# Side-chain substitutions in a nanobody modelled against RelE/StbE

The starting design was a 117-residue nanobody positioned mainly against a helical face of the mRNA interferase RelE/StbE from Pasteurellaceae. All structures were predicted, and every binding outcome was computed from those models rather than measured.

Target sequence: MTYSLVLSSTFTKMFKRIDIRQGERILAFLLDNIDGCEDPRAHGKQLKGELRDKWSYRIGDYRVLASIDDGVVTVTATEVDHRKQVYKRR

Starting nanobody: QVQLQESGGGLVQAGGSLRLSCAASGSIFRKIIFGWYRQAPGKQRELVAVIVKDLTKEADSVKGRFTISRDNAKNTVYLQMDSLRPEDTAVYYCNAIIGGRHARRYWGQGTQVTVSS

Computed backbone of the complex, before any changes:
Amino acid sequence: MTYSLVLSSTFTKMFKRIDIRQGERILAFLLDNIDGCEDPRAHGKQLKGELRDKWSYRIGDYRVLASIDDGVVTVTATEVDHRKQVYKRR
Amino acid sequence: QVQLQESGGGLVQAGGSLRLSCAASGSIFRKIIFGWYRQAPGKQRELVAVIVKDLTKEADSVKGRFTISRDNAKNTVYLQMDSLRPEDTAVYYCNAIIGGRHARRYWGQGTQVTVSS
């Protein structure tokens, strides 16, 4: 059973602010480790508190937030930003 | 698994336009990242644009002048280059990253773009 990666509209908007070299590294990580994987949880950390239904993947100084839906075998990347900026929005 | 062939390069005067094409063969069922890189004489290879599905991003150095796009029916990725400058002179390479358990990067042979003053 393998998970499919989906990029949300929010992720897409946030991605456009990221330097293109870092953006390519982030996308390559997601394609290499998340899209088509058997265990998307092995590559990330579950967030705590009110975001405990979300998972975080770290690529350098950036984080990708995602939701994992085992029912439809999908990982949805919902947000991406520099580590400090992601926390500031909350 | 994927072969890439660039075309559309050439000599153009500053302020002019070119459209590069990258024909991809060896169709895939998964998400693939296409990109355009360039390498000017004496410089390192530089990423100038990337596309995956509907998501596009151009480098700040070419923002507003270059636009990446693709035609899925033709398996072809384009780089529209407008308002060209001598500094854009380089060999332009098409690049593909195919995702999954064994992500792989593929390169075309490159096409020369020369912008004269």

Numbering runs sequentially along each chain, not by an antibody scheme, and residues belong to the nanobody unless assigned to the target. CDR2 lay across target T12, F15, K16, I20 and L27, while CDR1 met target L27, A28 and L31 and the backbone of strand residue L5. Framework Y37 and L47 and CDR3 residues I97 and R105 surrounded target E24. Each variant was made from, and compared with, the best design so far (the reference), initially the starting design.

(1) L55->S/G100->N. In CDR2, L55 rested against target T12 and F15, and in CDR3, G100 grazed target L31 and D32. The pair was strongly disfavored by the calculation. No reliable binding arrangement emerged. Serine would provide little of leucine's nonpolar surface, although the two substitutions were not separated.

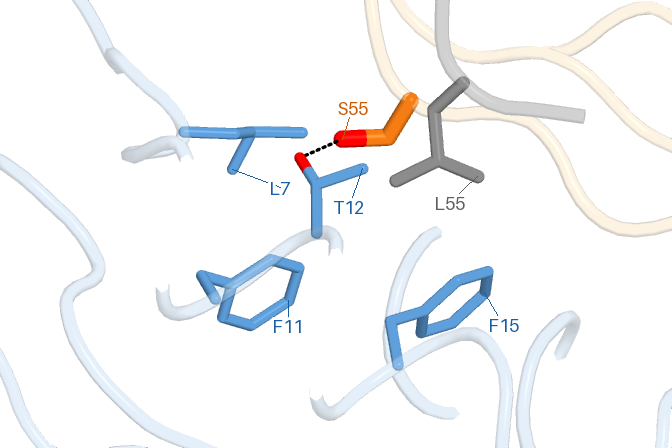
L55->S near target L7, F11, T12 and F15, with the old side chain gray, the new one orange and target residues blue, as in all close-ups. Only one of the repeated predictions is pictured each time, with dashes for its possible hydrogen bonds; the description keeps to bonds found in a majority of the models.

(2) L55->V/G99->I. This variant altered the same leucine together with CDR3 G99, which lightly touched target L31. The modelled interaction became much weaker. V55 contacted target L7 and F15 but not T12, while I99 reached target A28, L31 and D32. The shorter valine may have filled its site poorly, a cost that the added CDR3 contacts would not have covered.

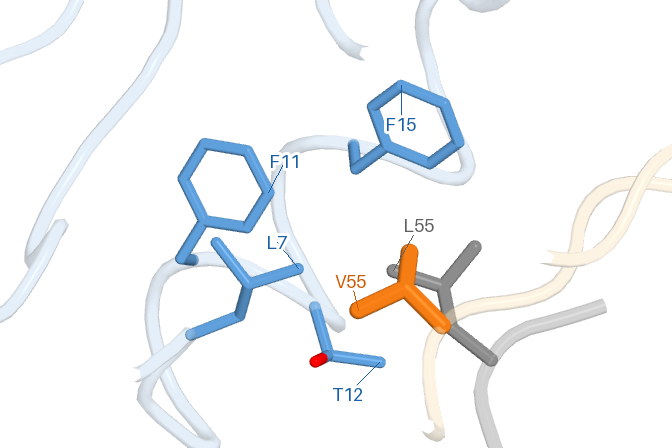
L55->V with target L7, F11, T12 and F15.

(3) I33->T. In CDR1, I33 sat against target helix residues L27, A28 and L31. The substitution was predicted to weaken binding greatly. T33 kept only a marginal contact with target L31. Threonine is branched like isoleucine but smaller and more polar, so it probably left this hydrophobic patch poorly covered.

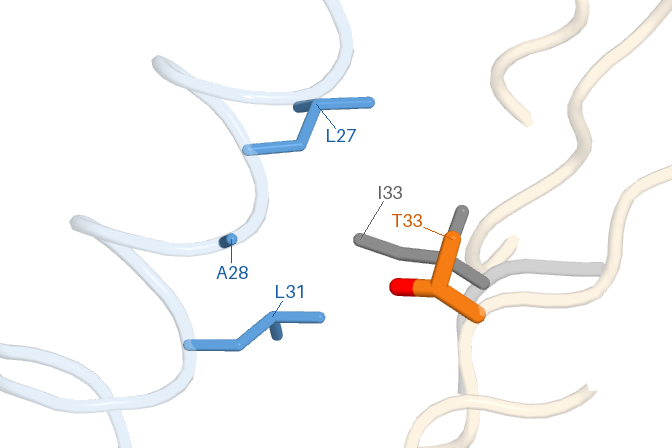
I33->T beside target L27, A28 and L31.

(4) V52->A/E58->Y. Within CDR2, V52 contacted target L27 and E58 skimmed target I20. The calculation disfavored this variant by a wide margin. Both new residues kept those contacts, but A59 lost target I20, and K53 and K57 gained contacts nearby. Reduced bulk at 52 or a shift of the loop could have been responsible.

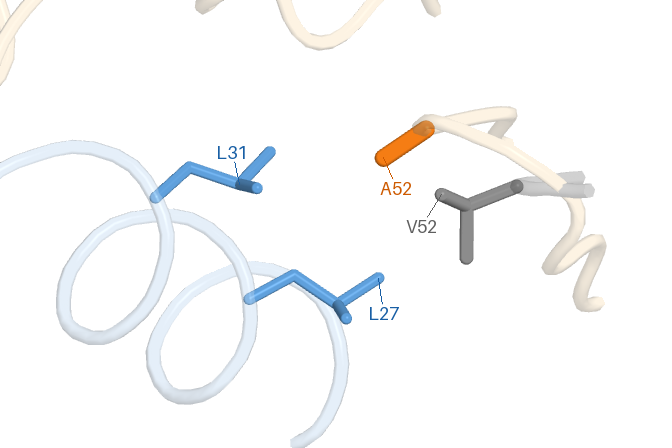
V52->A with target L27 and L31.

(5) G100->I/R105->E. G100 lay at the edge of target L31 and D32, and R105 formed a salt bridge with target E24. Predicted binding fell sharply, and the nanobody could not be placed with confidence. Replacing an attractive charge with a repulsive one was the likely cause, though a contribution from I100 was not excluded.

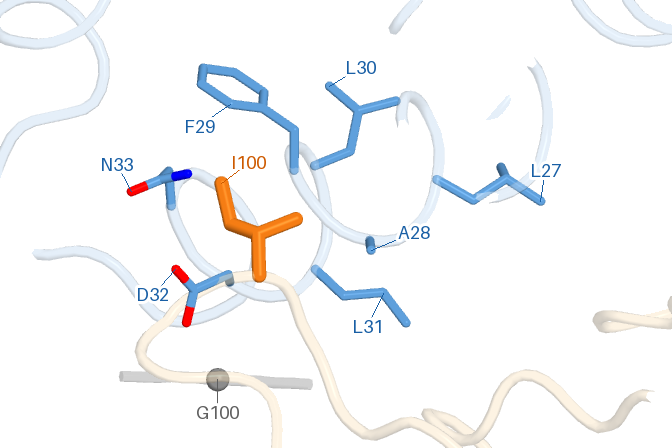
G100->I near target residues L27 to N33, with the variant laid onto the earlier design's pose.

(6) V50->Y/L55->K. These CDR2 residues covered nonpolar surface, V50 at target I20 and L55 at target T12 and F15. The combination was heavily disfavored by the calculation and yielded no dependable pose. Tyrosine may have crowded the interface, or lysine may have brought a charge into a hydrophobic site.

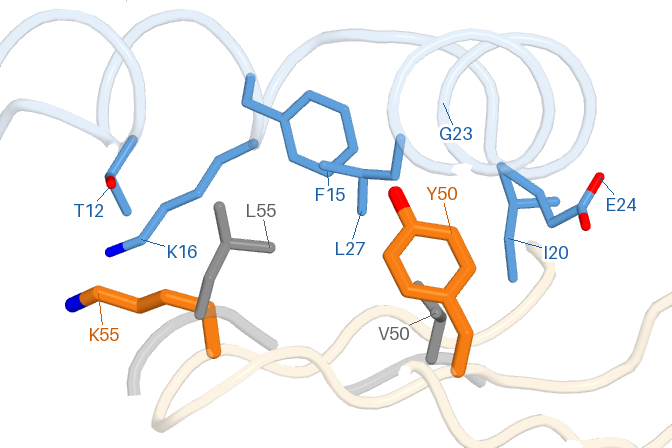
L55->K and V50->Y among target T12, F15, K16, I20, E24 and L27.

(7) N95->D/R101->S. Both CDR3 residues made only glancing contacts, N95 with target E24 and R101 with target D32. The modelled interaction weakened markedly. D95 placed a negative charge close to target E24, and S101 remained near target D32 without arginine's positive charge. Either change could have made CDR3 less compatible with this acidic surface.

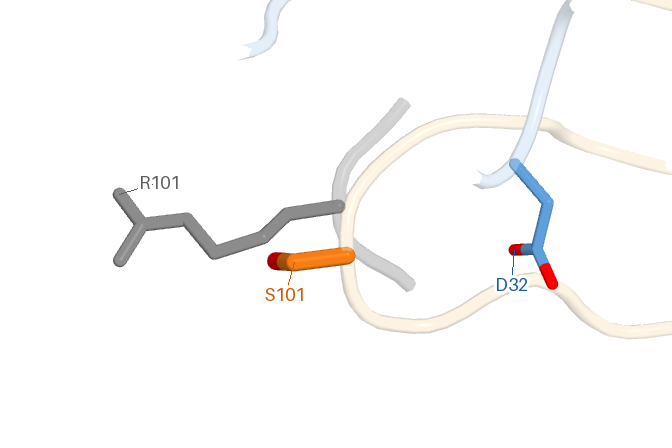
R101->S next to target D32.

(8) I32->V. This CDR1 residue had no persistent contact with the target. Predicted binding was essentially unchanged, and the reference was retained. V32 also stayed clear of the target, which probably explained why losing a methyl group mattered so little.

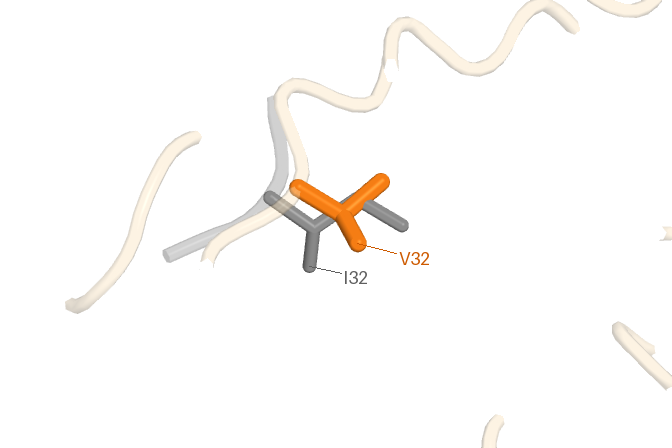
I32->V, with no target residue close enough to be drawn.

(9) R30->N/K57->Y. R30 in CDR1 brushed target D35, while K57 in CDR2 contacted target K16 and I20 and hydrogen-bonded to the target backbone at K16 and I18. The pair was predicted to weaken binding substantially. N30 made no lasting contact, and Y57 lay against target F15 and K16 without either hydrogen bond. Aromatic packing may have been a poor exchange for those bonds, but the loss of R30 could also have contributed.

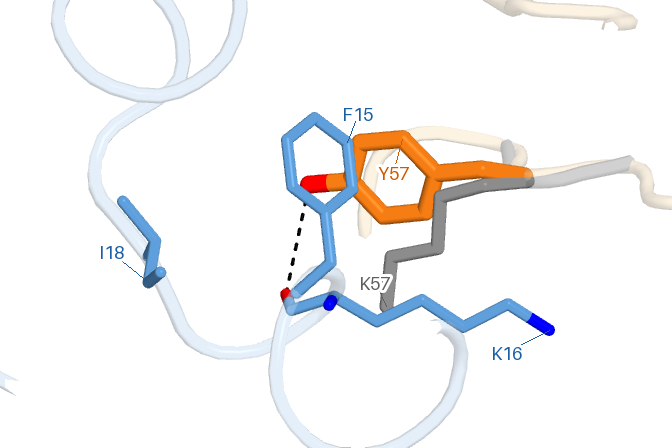
K57->Y with target F15, K16 and I18, the old binder laid onto the new pose.

(10) K53->R/G100->L. K53 in CDR2 had no stable target contact, and G100 only grazed target L31 and D32. The calculation favored this variant, which became the reference. R53 hydrogen-bonded to the target backbone at L5 and formed a salt bridge with target D35, whereas L100 just reached target D32. K31 and R101 gained hydrogen bonds to target D35 and D32, respectively. Arginine's ability to engage several acceptors offered a plausible explanation, although neither substitution was tested alone.

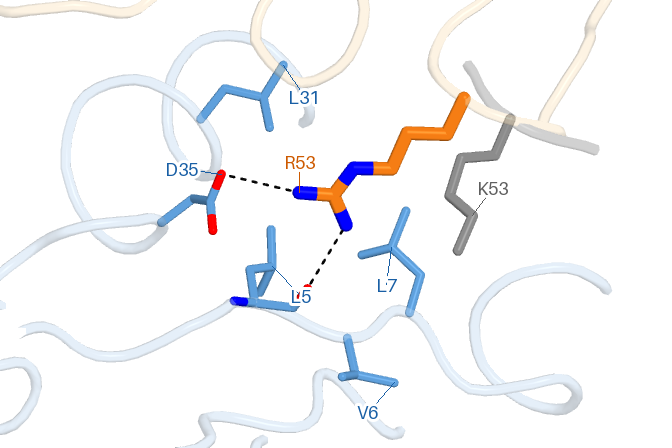
K53->R near target L5, V6, L7, L31 and D35.

(11) V52->L. In the new reference, V52 still rested against target L27. The modelled interaction became stronger, and the substitution was carried forward. L52 contacted both target L27 and L31, and the A103 backbone hydrogen-bonded to target D32. The longer side chain probably filled the space between the target leucines better, consistent with the poor result of the alanine-containing variant 4.

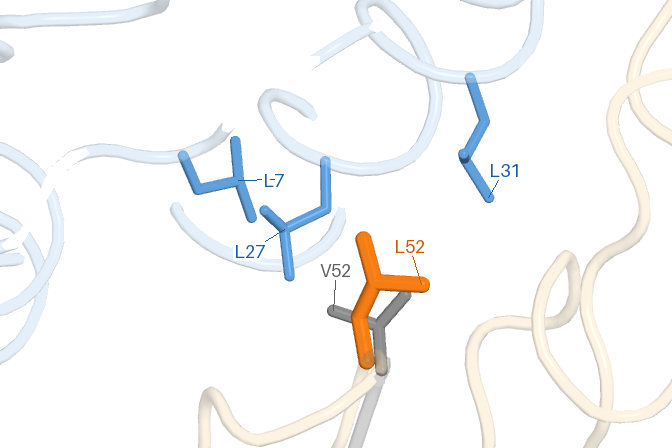
V52->L with target L7, L27 and L31.

(12) I97->L. In CDR3, I97 lay against target E24. The calculation showed no clear preference, so I97 was kept. L97 preserved that contact, suggesting that either isomer fitted. Backbone hydrogen bonds from H102 and A103 to target D32 disappeared without evident cost.

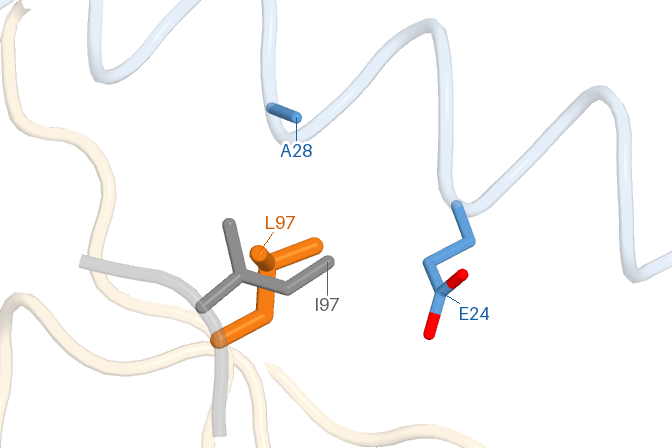
I97->L beside target E24 and A28.

(13) K31->G. In the reference, CDR1 residue K31 contacted target D35 and formed a salt bridge with it. Predicted binding stayed about the same, and the reference stood. G31 made only faint contacts with target L31 and D35. The lysine may have been dispensable because R53 could also pair with that aspartate.

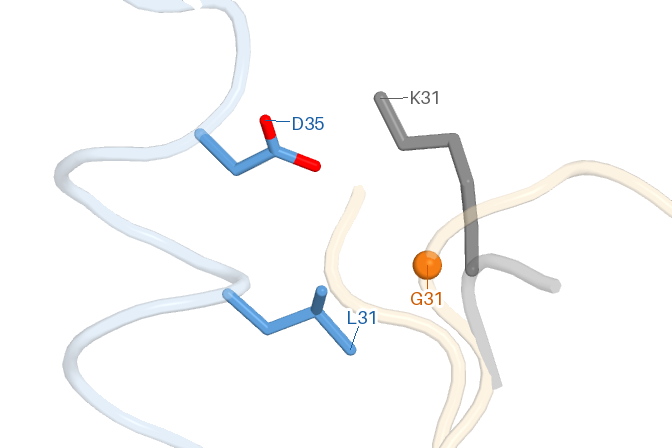
K31->G with target L31 and D35.

(14) K57->N/G99->I. K57 contacted target F15, K16 and I20 and bonded to the target backbone at K16 and I18, while G99 skimmed target L31 and D32. The pair was predicted to strengthen binding and was adopted as the reference. N57 hydrogen-bonded to the target backbone at F15 and I18, and I99 settled against target L31 and D32. V50 gained target F15, and K31 and K63 gained bonds to the target backbone, although H102 and A103 lost theirs to target D32. The compact amide may have let CDR2 sit closer while isoleucine added nonpolar contact, but their shares were unresolved.

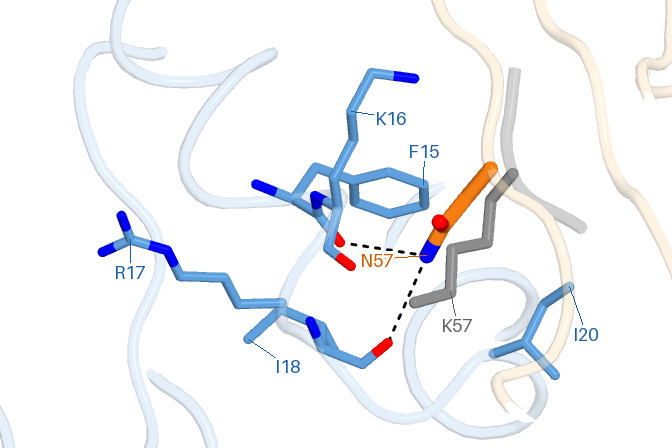
K57->N among target F15, K16, R17, I18 and I20.

(15) A59->F. The methyl group of CDR2 residue A59 lay against target I20. The substitution was strongly disfavored by the calculation, and no trustworthy complex was obtained. A phenyl ring was probably too large for this close approach to the helix.

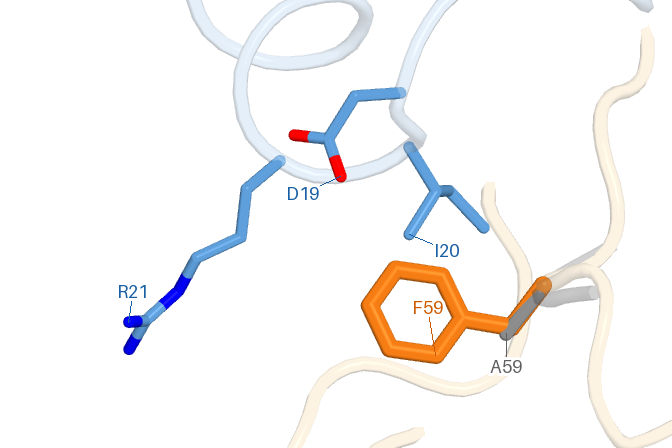
A59->F near target D19, I20 and R21, with the variant laid onto the earlier design's pose.

(16) L55->Y. L55 now occupied a largely hydrophobic pocket formed by target L7, F11, T12, F15 and L27. The modelled interaction became far weaker. Y55 retained all these contacts except F11, but V50 lost target F15, and R53 and N57 each lost a hydrogen bond to the target backbone. The larger ring seemed to displace the surrounding loop.

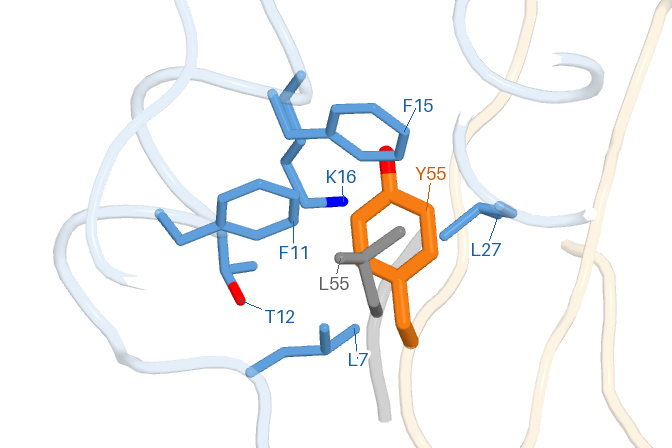
L55->Y with target L7, F11, T12, F15, K16 and L27.

(17) R30->N/N57->W. R30 formed a salt bridge with target D35 in this reference, and N57 bonded to the target backbone at F15 and I18. A large loss of binding was predicted. N30 made no steady contact, while W57 touched target F15, K16 and I20 and bonded to the backbone of K16. T56 lost its hydrogen bonds to target K16, and V50 lost target F15. As in variant 9, an aromatic residue may have disturbed CDR2, but both variants also carried N30, leaving the cause ambiguous.

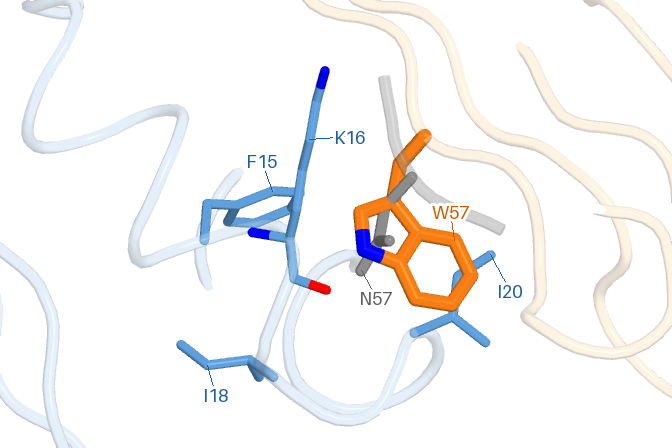
N57->W with target F15, K16, I18 and I20.

(18) L55->Q. The leucine in the pocket around target F11 and F15 was replaced by a polar residue of similar size. The calculation disfavored this substitution heavily. The nanobody adopted a different pose, with Q55 only brushing target I20. The pocket presumably offered too little to compensate for burying an amide.

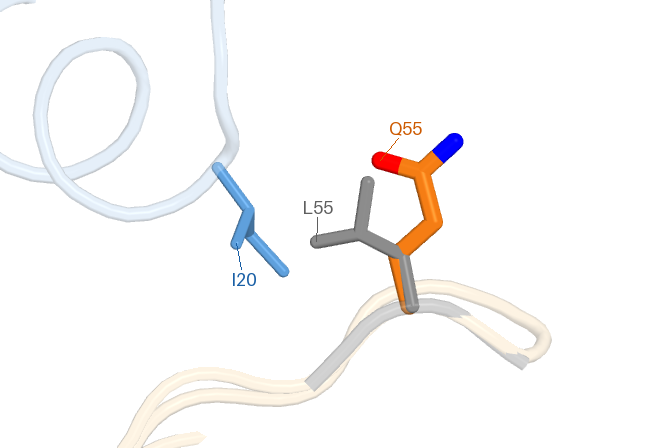
L55->Q with target I20, the old binder laid onto the new pose.

The best design overall was variant 14, which carried V52->L/K53->R/K57->N/G99->I/G100->L. Its interface was modelled with confidence, and it was predicted to bind much more strongly than the starting design.

Final nanobody: QVQLQESGGGLVQAGGSLRLSCAASGSIFRKIIFGWYRQAPGKQRELVAVILRDLTNEADSVKGRFTISRDNAKNTVYLQMDSLRPEDTAVYYCNAIIILRHARRYWGQGTQVTVSS

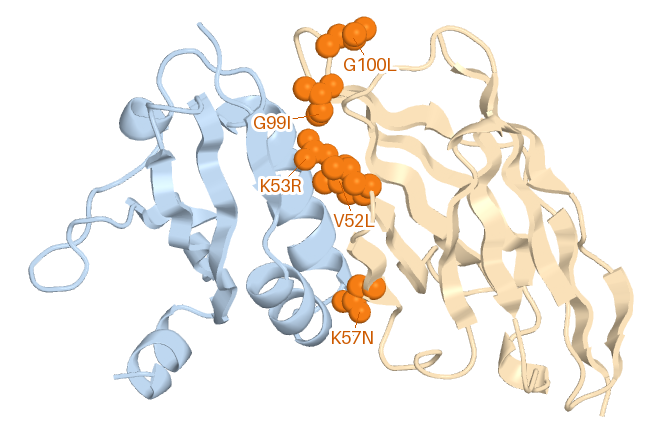
The whole final complex, with the target pale blue, the binder pale orange and side chains that differ from the start as orange spheres.

Overall, the predictions favored a closely fitted aliphatic center: leucine at 55 in the pocket around target F15, leucine at 52 and isoleucine at 33 against target L27 and L31, and a small residue at 59 beside target I20. Around it, with support only from paired substitutions, they favored arginine at 53 for target L5 and D35, asparagine at 57 for the target backbone, isoleucine at 99 for target L31, and retention of R105 opposite target E24. Positions 31, 32 and 97 tolerated the changes tried. The calculations argued against replacing L55, making 33 smaller and polar, or putting a bulky ring at 59. Less conclusively, they also disfavored aromatics at 50 or 57, loss of R30, and acidic residues near target E24.